Substitutions in a nanobody against a Chlorobiales histidine phosphotransferase

The starting design was a 114-residue nanobody with all three CDR loops resting on a histidine phosphotransferase from Chlorobiales. Every structure and effect described here was computed by modelling the interface, and none was measured.

Target sequence: MRIAQDMKKITVHVDAELQDIVPLFLENRRADVAKLTHAVQNGMLTEVYSIAHNLAGTGAGYGFEEISLIGRAMCDALKMNYLDALPPLISRLQTYLDAVEVVYRPSE

Starting nanobody: DVQLQESGGGLVQAGGSLRLSCAASGSVDGFVLMGWWRQAPGKEREFVARIYDNGLTKLADSVKGRFTISIDSAENTLALQMNRLKPEDTAVYYCFAKDENRYWGQGTQVTVSS

Co-folded model of the target and the binder:
Amino acid sequence: MRIAQDMKKITVHVDAELQDIVPLFLENRRADVAKLTHAVQNGMLTEVYSIAHNLAGTGAGYGFEEISLIGRAMCDALKMNYLDALPPLISRLQTYLDAVEVVYRPSE
Amino acid sequence: DVQLQESGGGLVQAGGSLRLSCAASGSVDGFVLMGWWRQAPGKEREFVARIYDNGLTKLADSVKGRFTISIDSAENTLALQMNRLKPEDTAVYYCFAKDENRYWGQGTQVTVSS
């Protein structure tokens, strides 16, 4: 049973020139949650690293610094062989993606 | 710090073509988008074209079908191919790139004579 009335939203202000691509970017990140979950469950650590590296490298440039922070934490966990950190980080990503609400601002 | 340098501007007759290039001091692969803006004398700067890191492009309505934007990762350059040029395309053309920050080039003059 989920807590429906605790609908926290995270407003992210994104430059308007990214408007054409941000919905696709976020949809791909939502697909990444499922891929990461599957990869961790099956010990597919090369795939986990590939996805995490992409999160780290691209999130902030699209305006989603939290995505980059999560990706870096996953990469660090893999480098340290601290695999128990991966499921909480995947959950953090899912929660963020469920909460994010994008507002576009004019570029200057 | 990232620096952008345009080249390829010049004088051309209406109906002609030009190809602009923009060299980046950093890797073009590190930007979420690159693009071109232009400014004619006495007018506000206006959007021309952009390309996202996934290869999708957007062009201003005034240049659709005439201009093509591309990235050459091997040469580490952004290009704008301008065909069927009109006097109205006369402007200073600025290269633009974005990561977390925004970067502008110094501009290159394009003059289209009738």

Numbering runs sequentially along each chain and follows no antibody scheme. The nanobody's Arg50, Lys58, Lys98 and Arg102 faced an acidic stretch of the target made up of Asp15, Glu17 and Asp20. Its Leu33 and Tyr52 lay against the neighbouring Leu18, while Val32, Asp53 and Glu100 covered a helical patch at the target's Ala60, Gly61 and Tyr62. This design was the first lead, and each step made substitutions in the current lead.

Step 1. Arg50Asp and Tyr52Ser changed CDR2. Arg50 had formed a salt bridge with the target's Asp20, and Tyr52 had hydrogen-bonded to Asp20 and the Glu17 backbone while touching Leu18 and Ile21. The prediction for this pair was that binding went down, so it was dropped. No reliable pose emerged. An acid facing acids and the loss of the ring's packing could each have contributed.

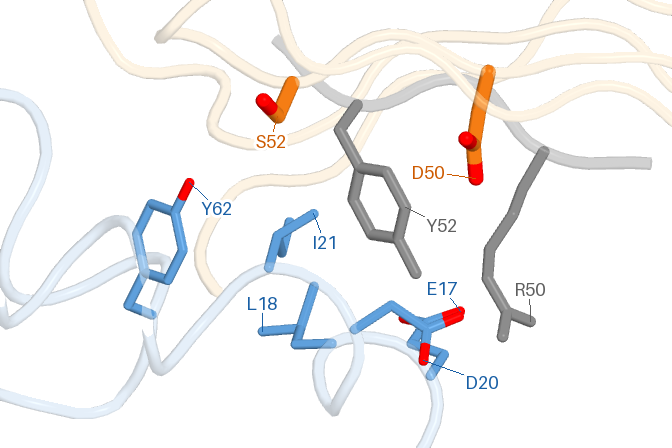
Tyr52Ser and Arg50Asp near the target's Glu17, Asp20 and Ile21, with old side chains gray, new ones orange and target residues blue. These views use one predicted model apiece and draw its polar contacts as dashes; the text counts only contacts that most of the models share.

Step 2. Asn54Ser and Leu56Tyr replaced CDR2 residues beside the target's Ile21, which Asn54 had grazed and Leu56 had leaned on. The complex was predicted to be about equally stable, and the current lead stayed. Tyr56 took over the Ile21 contact and Ser54 remained marginal, so the larger ring apparently added little.

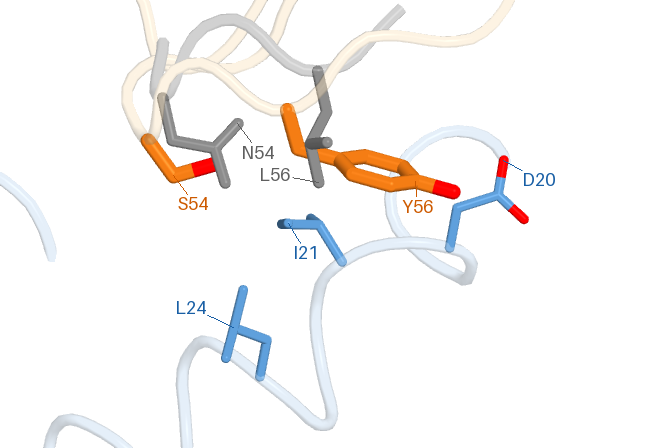
Leu56Tyr and Asn54Ser with the target's Asp20, Ile21 and Leu24.

Step 3. Tyr52His came with Asp53Ser and Arg102Tyr. Tyr52 had sat on the target's Glu17 to Ile21 stretch, Asp53 had hydrogen-bonded to Tyr62, and Arg102 in CDR3 had paired with Asp15 and Glu17. The variant was expected to bind far more loosely and was discarded. It could not be placed with confidence. Losing the arginine's charge may have hurt, but the other substitutions also disturbed polar contacts.

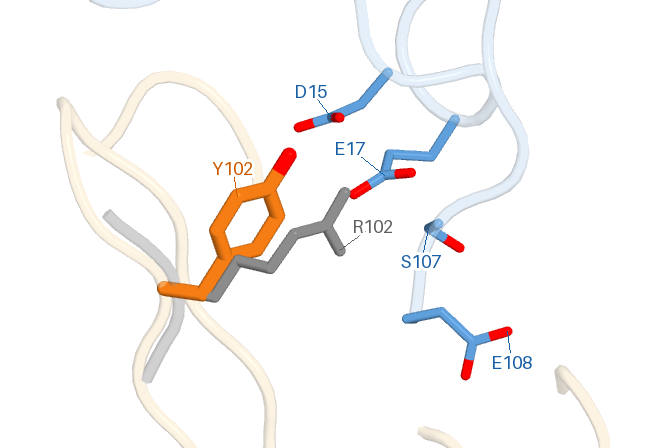
Arg102Tyr, overlaid on the earlier pose, near the target's Asp15, Glu17 and Ser107.

Step 4. Arg50Phe and Lys98Arg altered the partners of the target's Asp20 and Asp15, respectively. Predicted binding went up, and this became the current lead. Phe50 gave up the salt bridge but still lay against Glu17, while Arg98 paired with Glu17 as well as Asp15. Arginine's broad charged head suits neighbouring carboxylates and may explain the gain, though it was not tested alone.

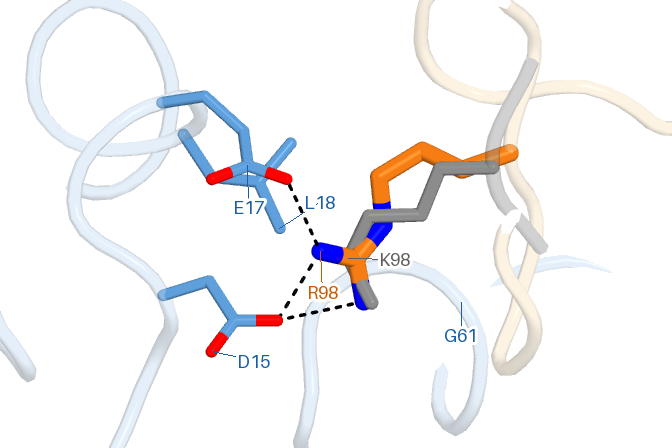
Lys98Arg among the target's Asp15, Glu17, Leu18 and Gly61.

Step 5. Phe50Val, Asp53Lys and Arg102Val replaced residues that touched the target's Glu17, Tyr62 and the Asp15/Glu17 pair, respectively. The modelled complex was far less stable, and the set was dropped. There was no dependable pose to inspect. As in step 3, Asp53 and Arg102 were lost together, which suggested that at least one of them mattered.

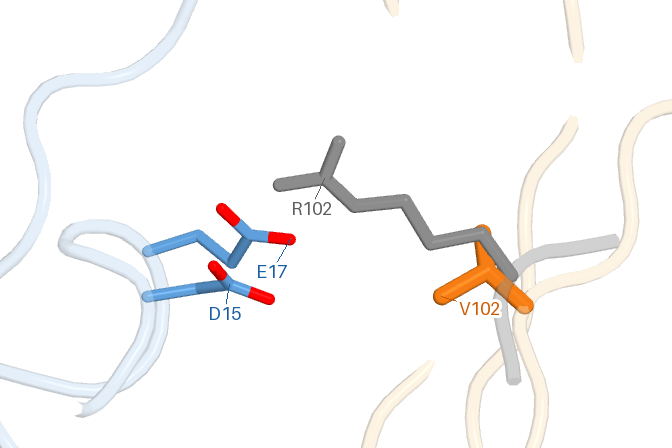
Arg102Val, overlaid on the earlier pose, beside the target's Asp15 and Glu17.

Step 6. Leu33Ile in CDR1 accompanied Asp53Asn and Asn54Ser. Leu33 had rested on the target's Glu17 and Leu18, Asp53 had bonded to Tyr62, and Asn54 had brushed Ile21 and Leu24. The nanobody was predicted to bind much more loosely, so the current lead stood. Its position was uncertain. Ser54 had seemed tolerable in step 2, pointing to the altered branching at 33 or the lost charge at 53.

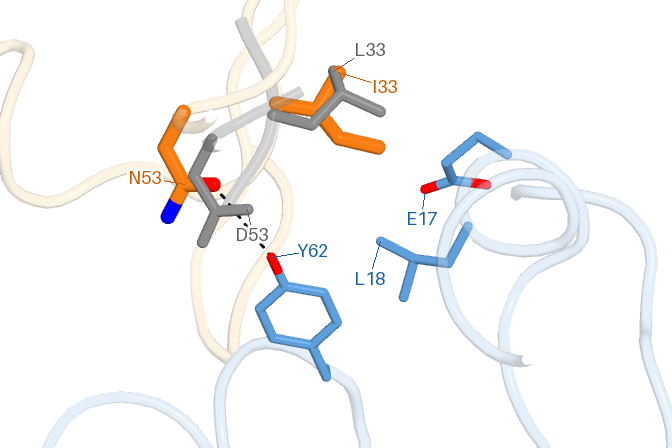
Leu33Ile and Asp53Asn with the target's Glu17, Leu18 and Tyr62.

Step 7. Phe50Lys, Asn54Met and Lys58Arg all fell in CDR2. Phe50 had lain against the target's Glu17, Asn54 had hardly reached Ile21, and Lys58 had paired with Asp20. Computed binding went up, and all three were carried forward. Lys50 bonded to the Glu17 backbone and joined Arg58 in pairing with Asp20, while Met54 reached Ile21, Phe25 and Tyr62. Better charge matching and added hydrophobic contact were both plausible causes.

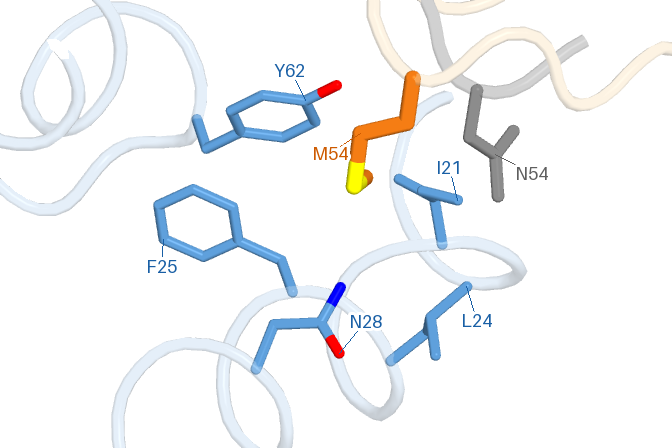
Asn54Met near the target's Ile21, Leu24, Phe25 and Tyr62.

Step 8. Val32Ile enlarged a CDR1 side chain that sat on the target's Gly61 and Tyr62. The complex was predicted to be less stable, and valine stayed. Ile32 additionally reached Leu18, but the nanobody's Leu33 and Phe96 lost Glu17, and its Arg98 lost Leu18. The extra carbon probably nudged those neighbours away from a close fit.

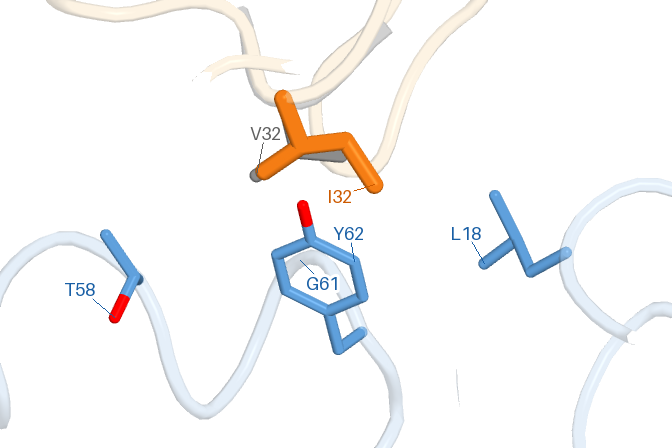
Val32Ile with the target's Leu18, Thr58, Gly61 and Tyr62.

Step 9. Lys50Arg and Tyr52Asp replaced residues that both bonded to the target's Asp20 and Glu17 backbone. Much looser binding was predicted, and neither was kept. Arg50 preserved lysine's contacts, but Asp52 touched only Ile21, and the nanobody's Leu33 and Phe96 came off Glu17. A carboxylate near Asp20 might have been repelled, though the bulkier arginine could also have been responsible.

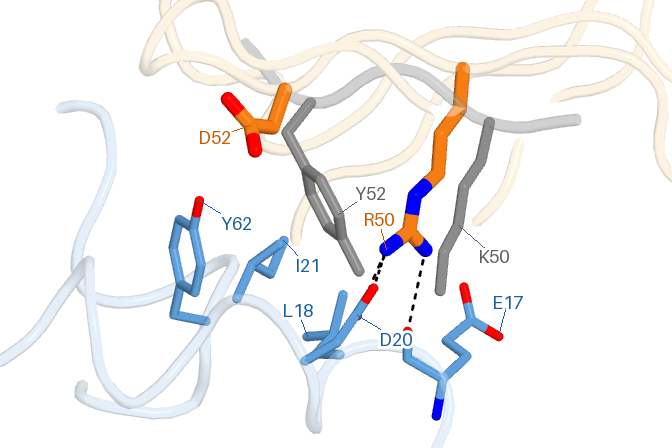
Tyr52Asp and Lys50Arg near the target's Glu17, Asp20 and Ile21.

Step 10. Lys50Ala cut back the side chain linking the target's Asp20 and Glu17 backbone. Predicted binding went down, so lysine was retained. Ala50 made no lasting contact, and the nanobody's Tyr52 lost its hold on Asp20 and Tyr62. Lysine therefore seemed to contribute directly and to help seat its neighbour.

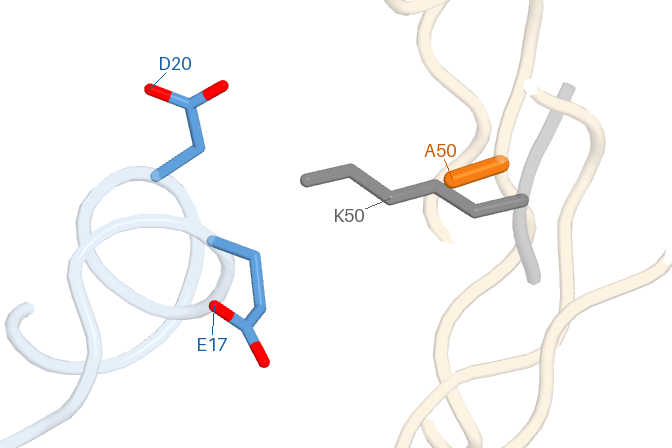
Lys50Ala beside the target's Glu17 and Asp20.

Step 11. Tyr52Asn replaced the ring that bonded to the target's Glu17 backbone and Asp20 and lay on Ile21 and Tyr62. The modelled complex was more stable, making this the current lead. Asn52 hydrogen-bonded to Tyr62, the nanobody's Val32 reached Thr58, and its Arg98 and framework Trp37 settled against Glu17, although Met54 lost its packing. The small neutral amide may have let the surfaces sit closer around Glu17.

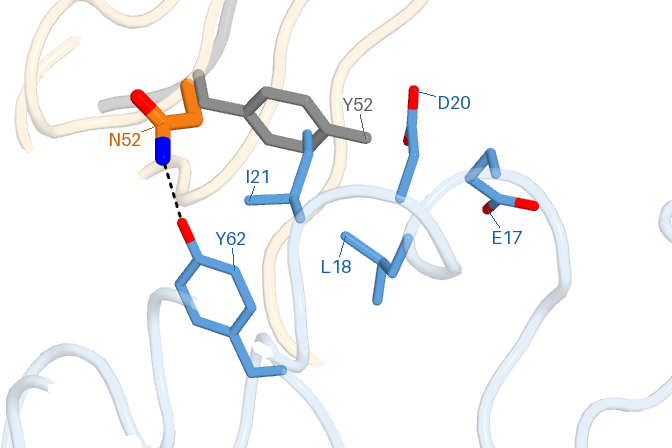
Tyr52Asn with the target's Glu17, Asp20, Ile21 and Tyr62.

Step 12. Leu33Glu and Leu56Asn made two leucines polar. Leu33 had rested on the target's Glu17 and Leu18, whereas Leu56 by now only skimmed Ile21 and Leu24. The variant was expected to bind far more loosely and was set aside. No convincing pose was found. Glu33 was the likelier cause, since it would put an acid against a hydrophobic residue and another acid.

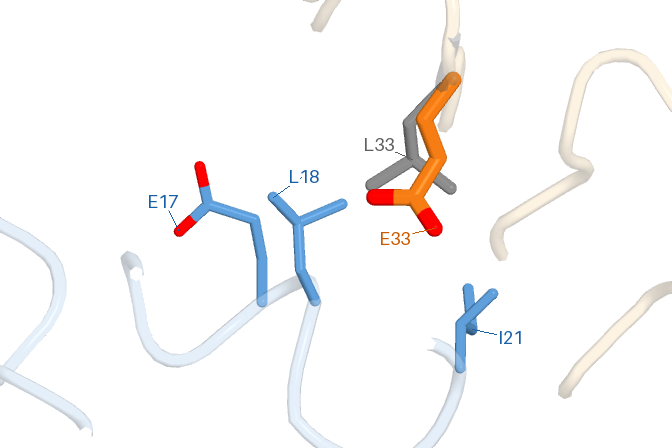
Leu33Glu, overlaid on the earlier pose, near the target's Glu17, Leu18 and Ile21.

Step 13. Lys50Arg, now alone, kept the positive charge facing the target's Asp20 and Glu17 backbone. Computed binding fell sharply, and lysine stayed. Arg50 made the same bonds, but the nanobody's Leu33 lost Glu17 and Leu18, its Trp37 lost Glu17, and its Glu100 approached the like-charged Glu65 of the target. In this setting the larger head group probably shifted the whole fit.

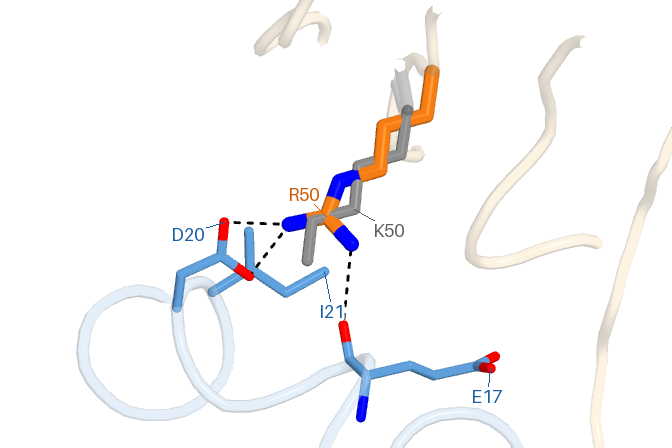
Lys50Arg with the target's Glu17, Asp20 and Ile21.

Step 14. Asp99Gln changed a CDR3 residue that only grazed the target's Gly61. The complex was predicted to be far less stable, so Asp99 was kept. The variant had no trustworthy pose, and so faint a contact does not explain the loss. Asp99 may have supported the shape of its loop.

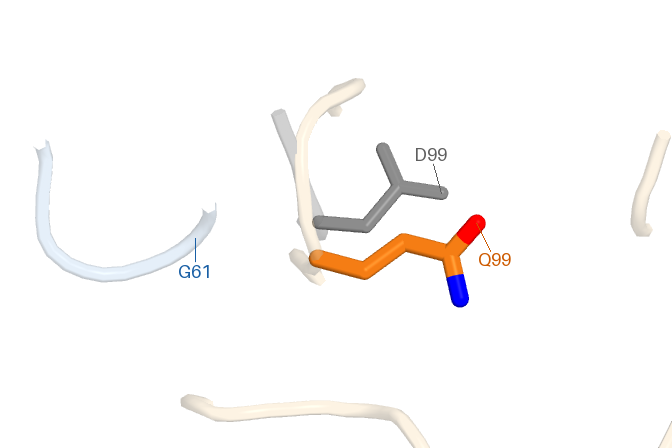
Asp99Gln beside the target's Gly61.

Step 15. Leu33Arg, Leu56Lys and Glu100Asp were combined. Leu33 had covered the target's Glu17 and Leu18, Leu56 had been peripheral, and Glu100 had rested on Ala60. Predicted binding was much looser, and the set was dropped. The nanobody could not be docked reliably. Despite the acids nearby, a charge at 33 may have suited Leu18 poorly, although the other substitutions clouded that reading.

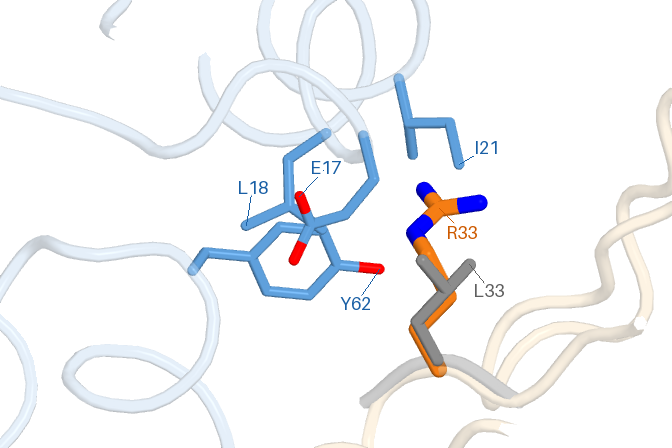
Leu33Arg, overlaid on the earlier pose, near the target's Glu17, Leu18 and Tyr62.

Step 16. Leu33Lys and Lys50Arg changed residues meeting the target at Glu17/Leu18 and Glu17/Asp20, respectively. Modelled binding went far down, leaving the current lead in place. The pose was unresolved. Arg50 had been costly by itself in step 13, so this said little about Lys33 except that it offered no rescue.

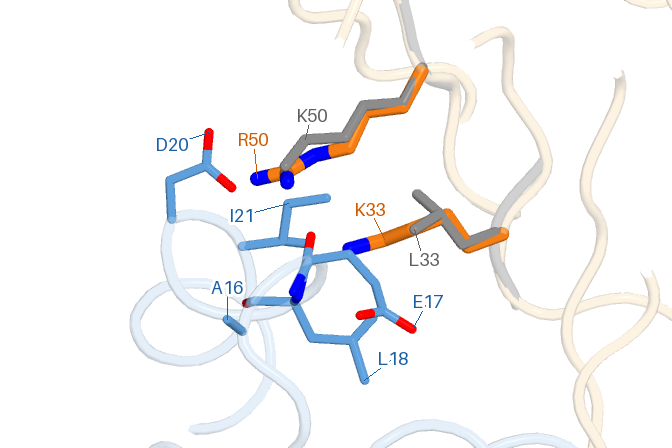
Leu33Lys and Lys50Arg, overlaid on the earlier pose, near the target's Glu17, Leu18 and Asp20.

Step 17. Lys50Arg, Arg58Gln and Glu100Asp altered the salt-bridge partners of the target's Asp20 and shortened the residue on Ala60. The computed complex was much less stable, and nothing was carried forward. No clear pose appeared. Glutamine removed a charge facing Asp20, but Arg50 alone could have accounted for the decline.

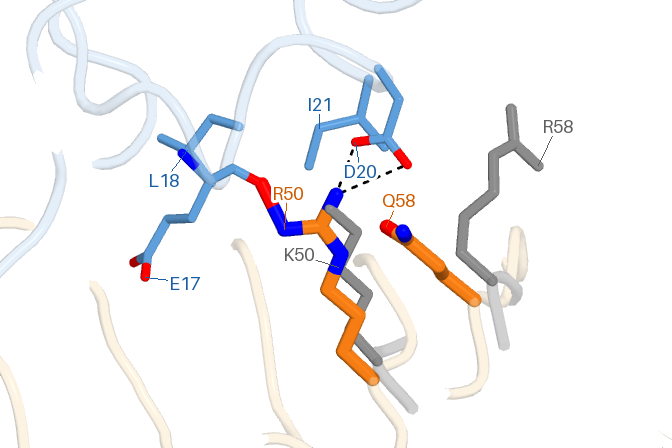
Lys50Arg and Arg58Gln around the target's Glu17, Asp20 and Ile21.

Step 18. Leu33Phe and Met54Tyr introduced aromatic rings. Leu33 had sat on the target's Glu17 and Leu18, while Met54 had only brushed Leu24 and Asn28. The nanobody was predicted to bind far more loosely, and the pair was rejected. Its placement was again uncertain. Either ring might have been too bulky for the site.

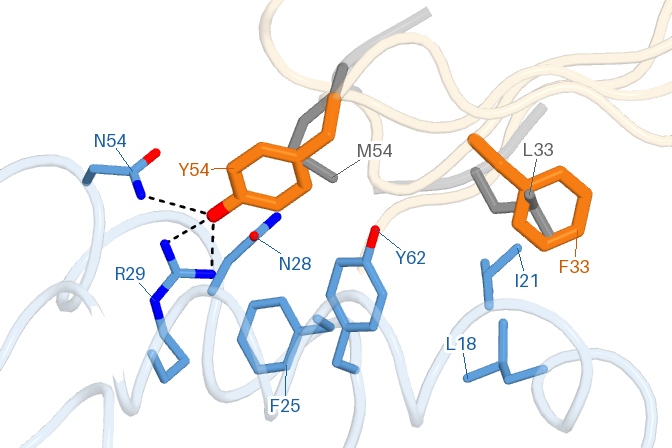
Met54Tyr and Leu33Phe near the target's Leu18, Ile21, Phe25 and Tyr62.

The best design overall came from step 11 and carried Arg50Lys, Tyr52Asn, Asn54Met, Lys58Arg and Lys98Arg. It had a confidently modelled interface and was predicted to bind far better than the start.

Final nanobody: DVQLQESGGGLVQAGGSLRLSCAASGSVDGFVLMGWWRQAPGKEREFVAKINDMGLTRLADSVKGRFTISIDSAENTLALQMNRLKPEDTAVYYCFARDENRYWGQGTQVTVSS

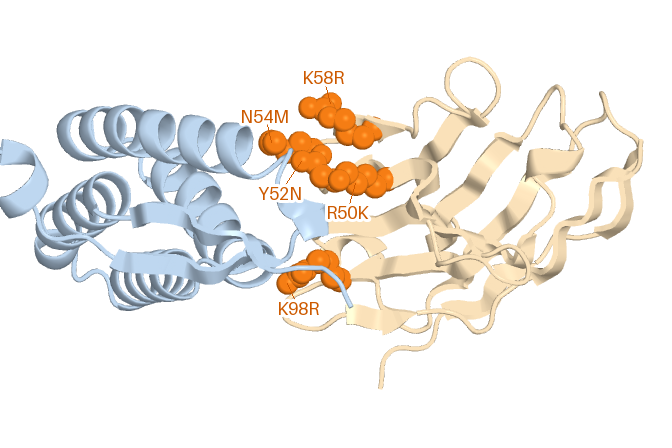
The whole final complex, with the target pale blue, the nanobody pale orange and side chains that differ from the start as orange spheres.

For this target, the predictions favor positive charges placed along its acidic stretch: the nanobody's Arg98 and Arg102 at Asp15 and Glu17, and its Lys50 and Arg58 at Asp20. Shape counted too, since lysine at 50 did plainly better than alanine and far better than arginine.

They also favor a close fit around the target's Glu17 and Leu18, supplied by the nanobody's Leu33, Trp37 and Phe96. On the helical patch, the favored arrangement was the nanobody's compact Val32 against Gly61, its Glu100 on Ala60, and its Asn52 and Asp53 hydrogen-bonding to Tyr62.

The predictions argue against extra bulk at nanobody position 32, arginine at 50 and glutamine in place of Asp99. Acids facing the acidic stretch and replacements of Leu33, Asp53 or Arg102 also fared poorly, though always alongside other substitutions. An added or preserved contact was not enough when the packing around Glu17 came loose.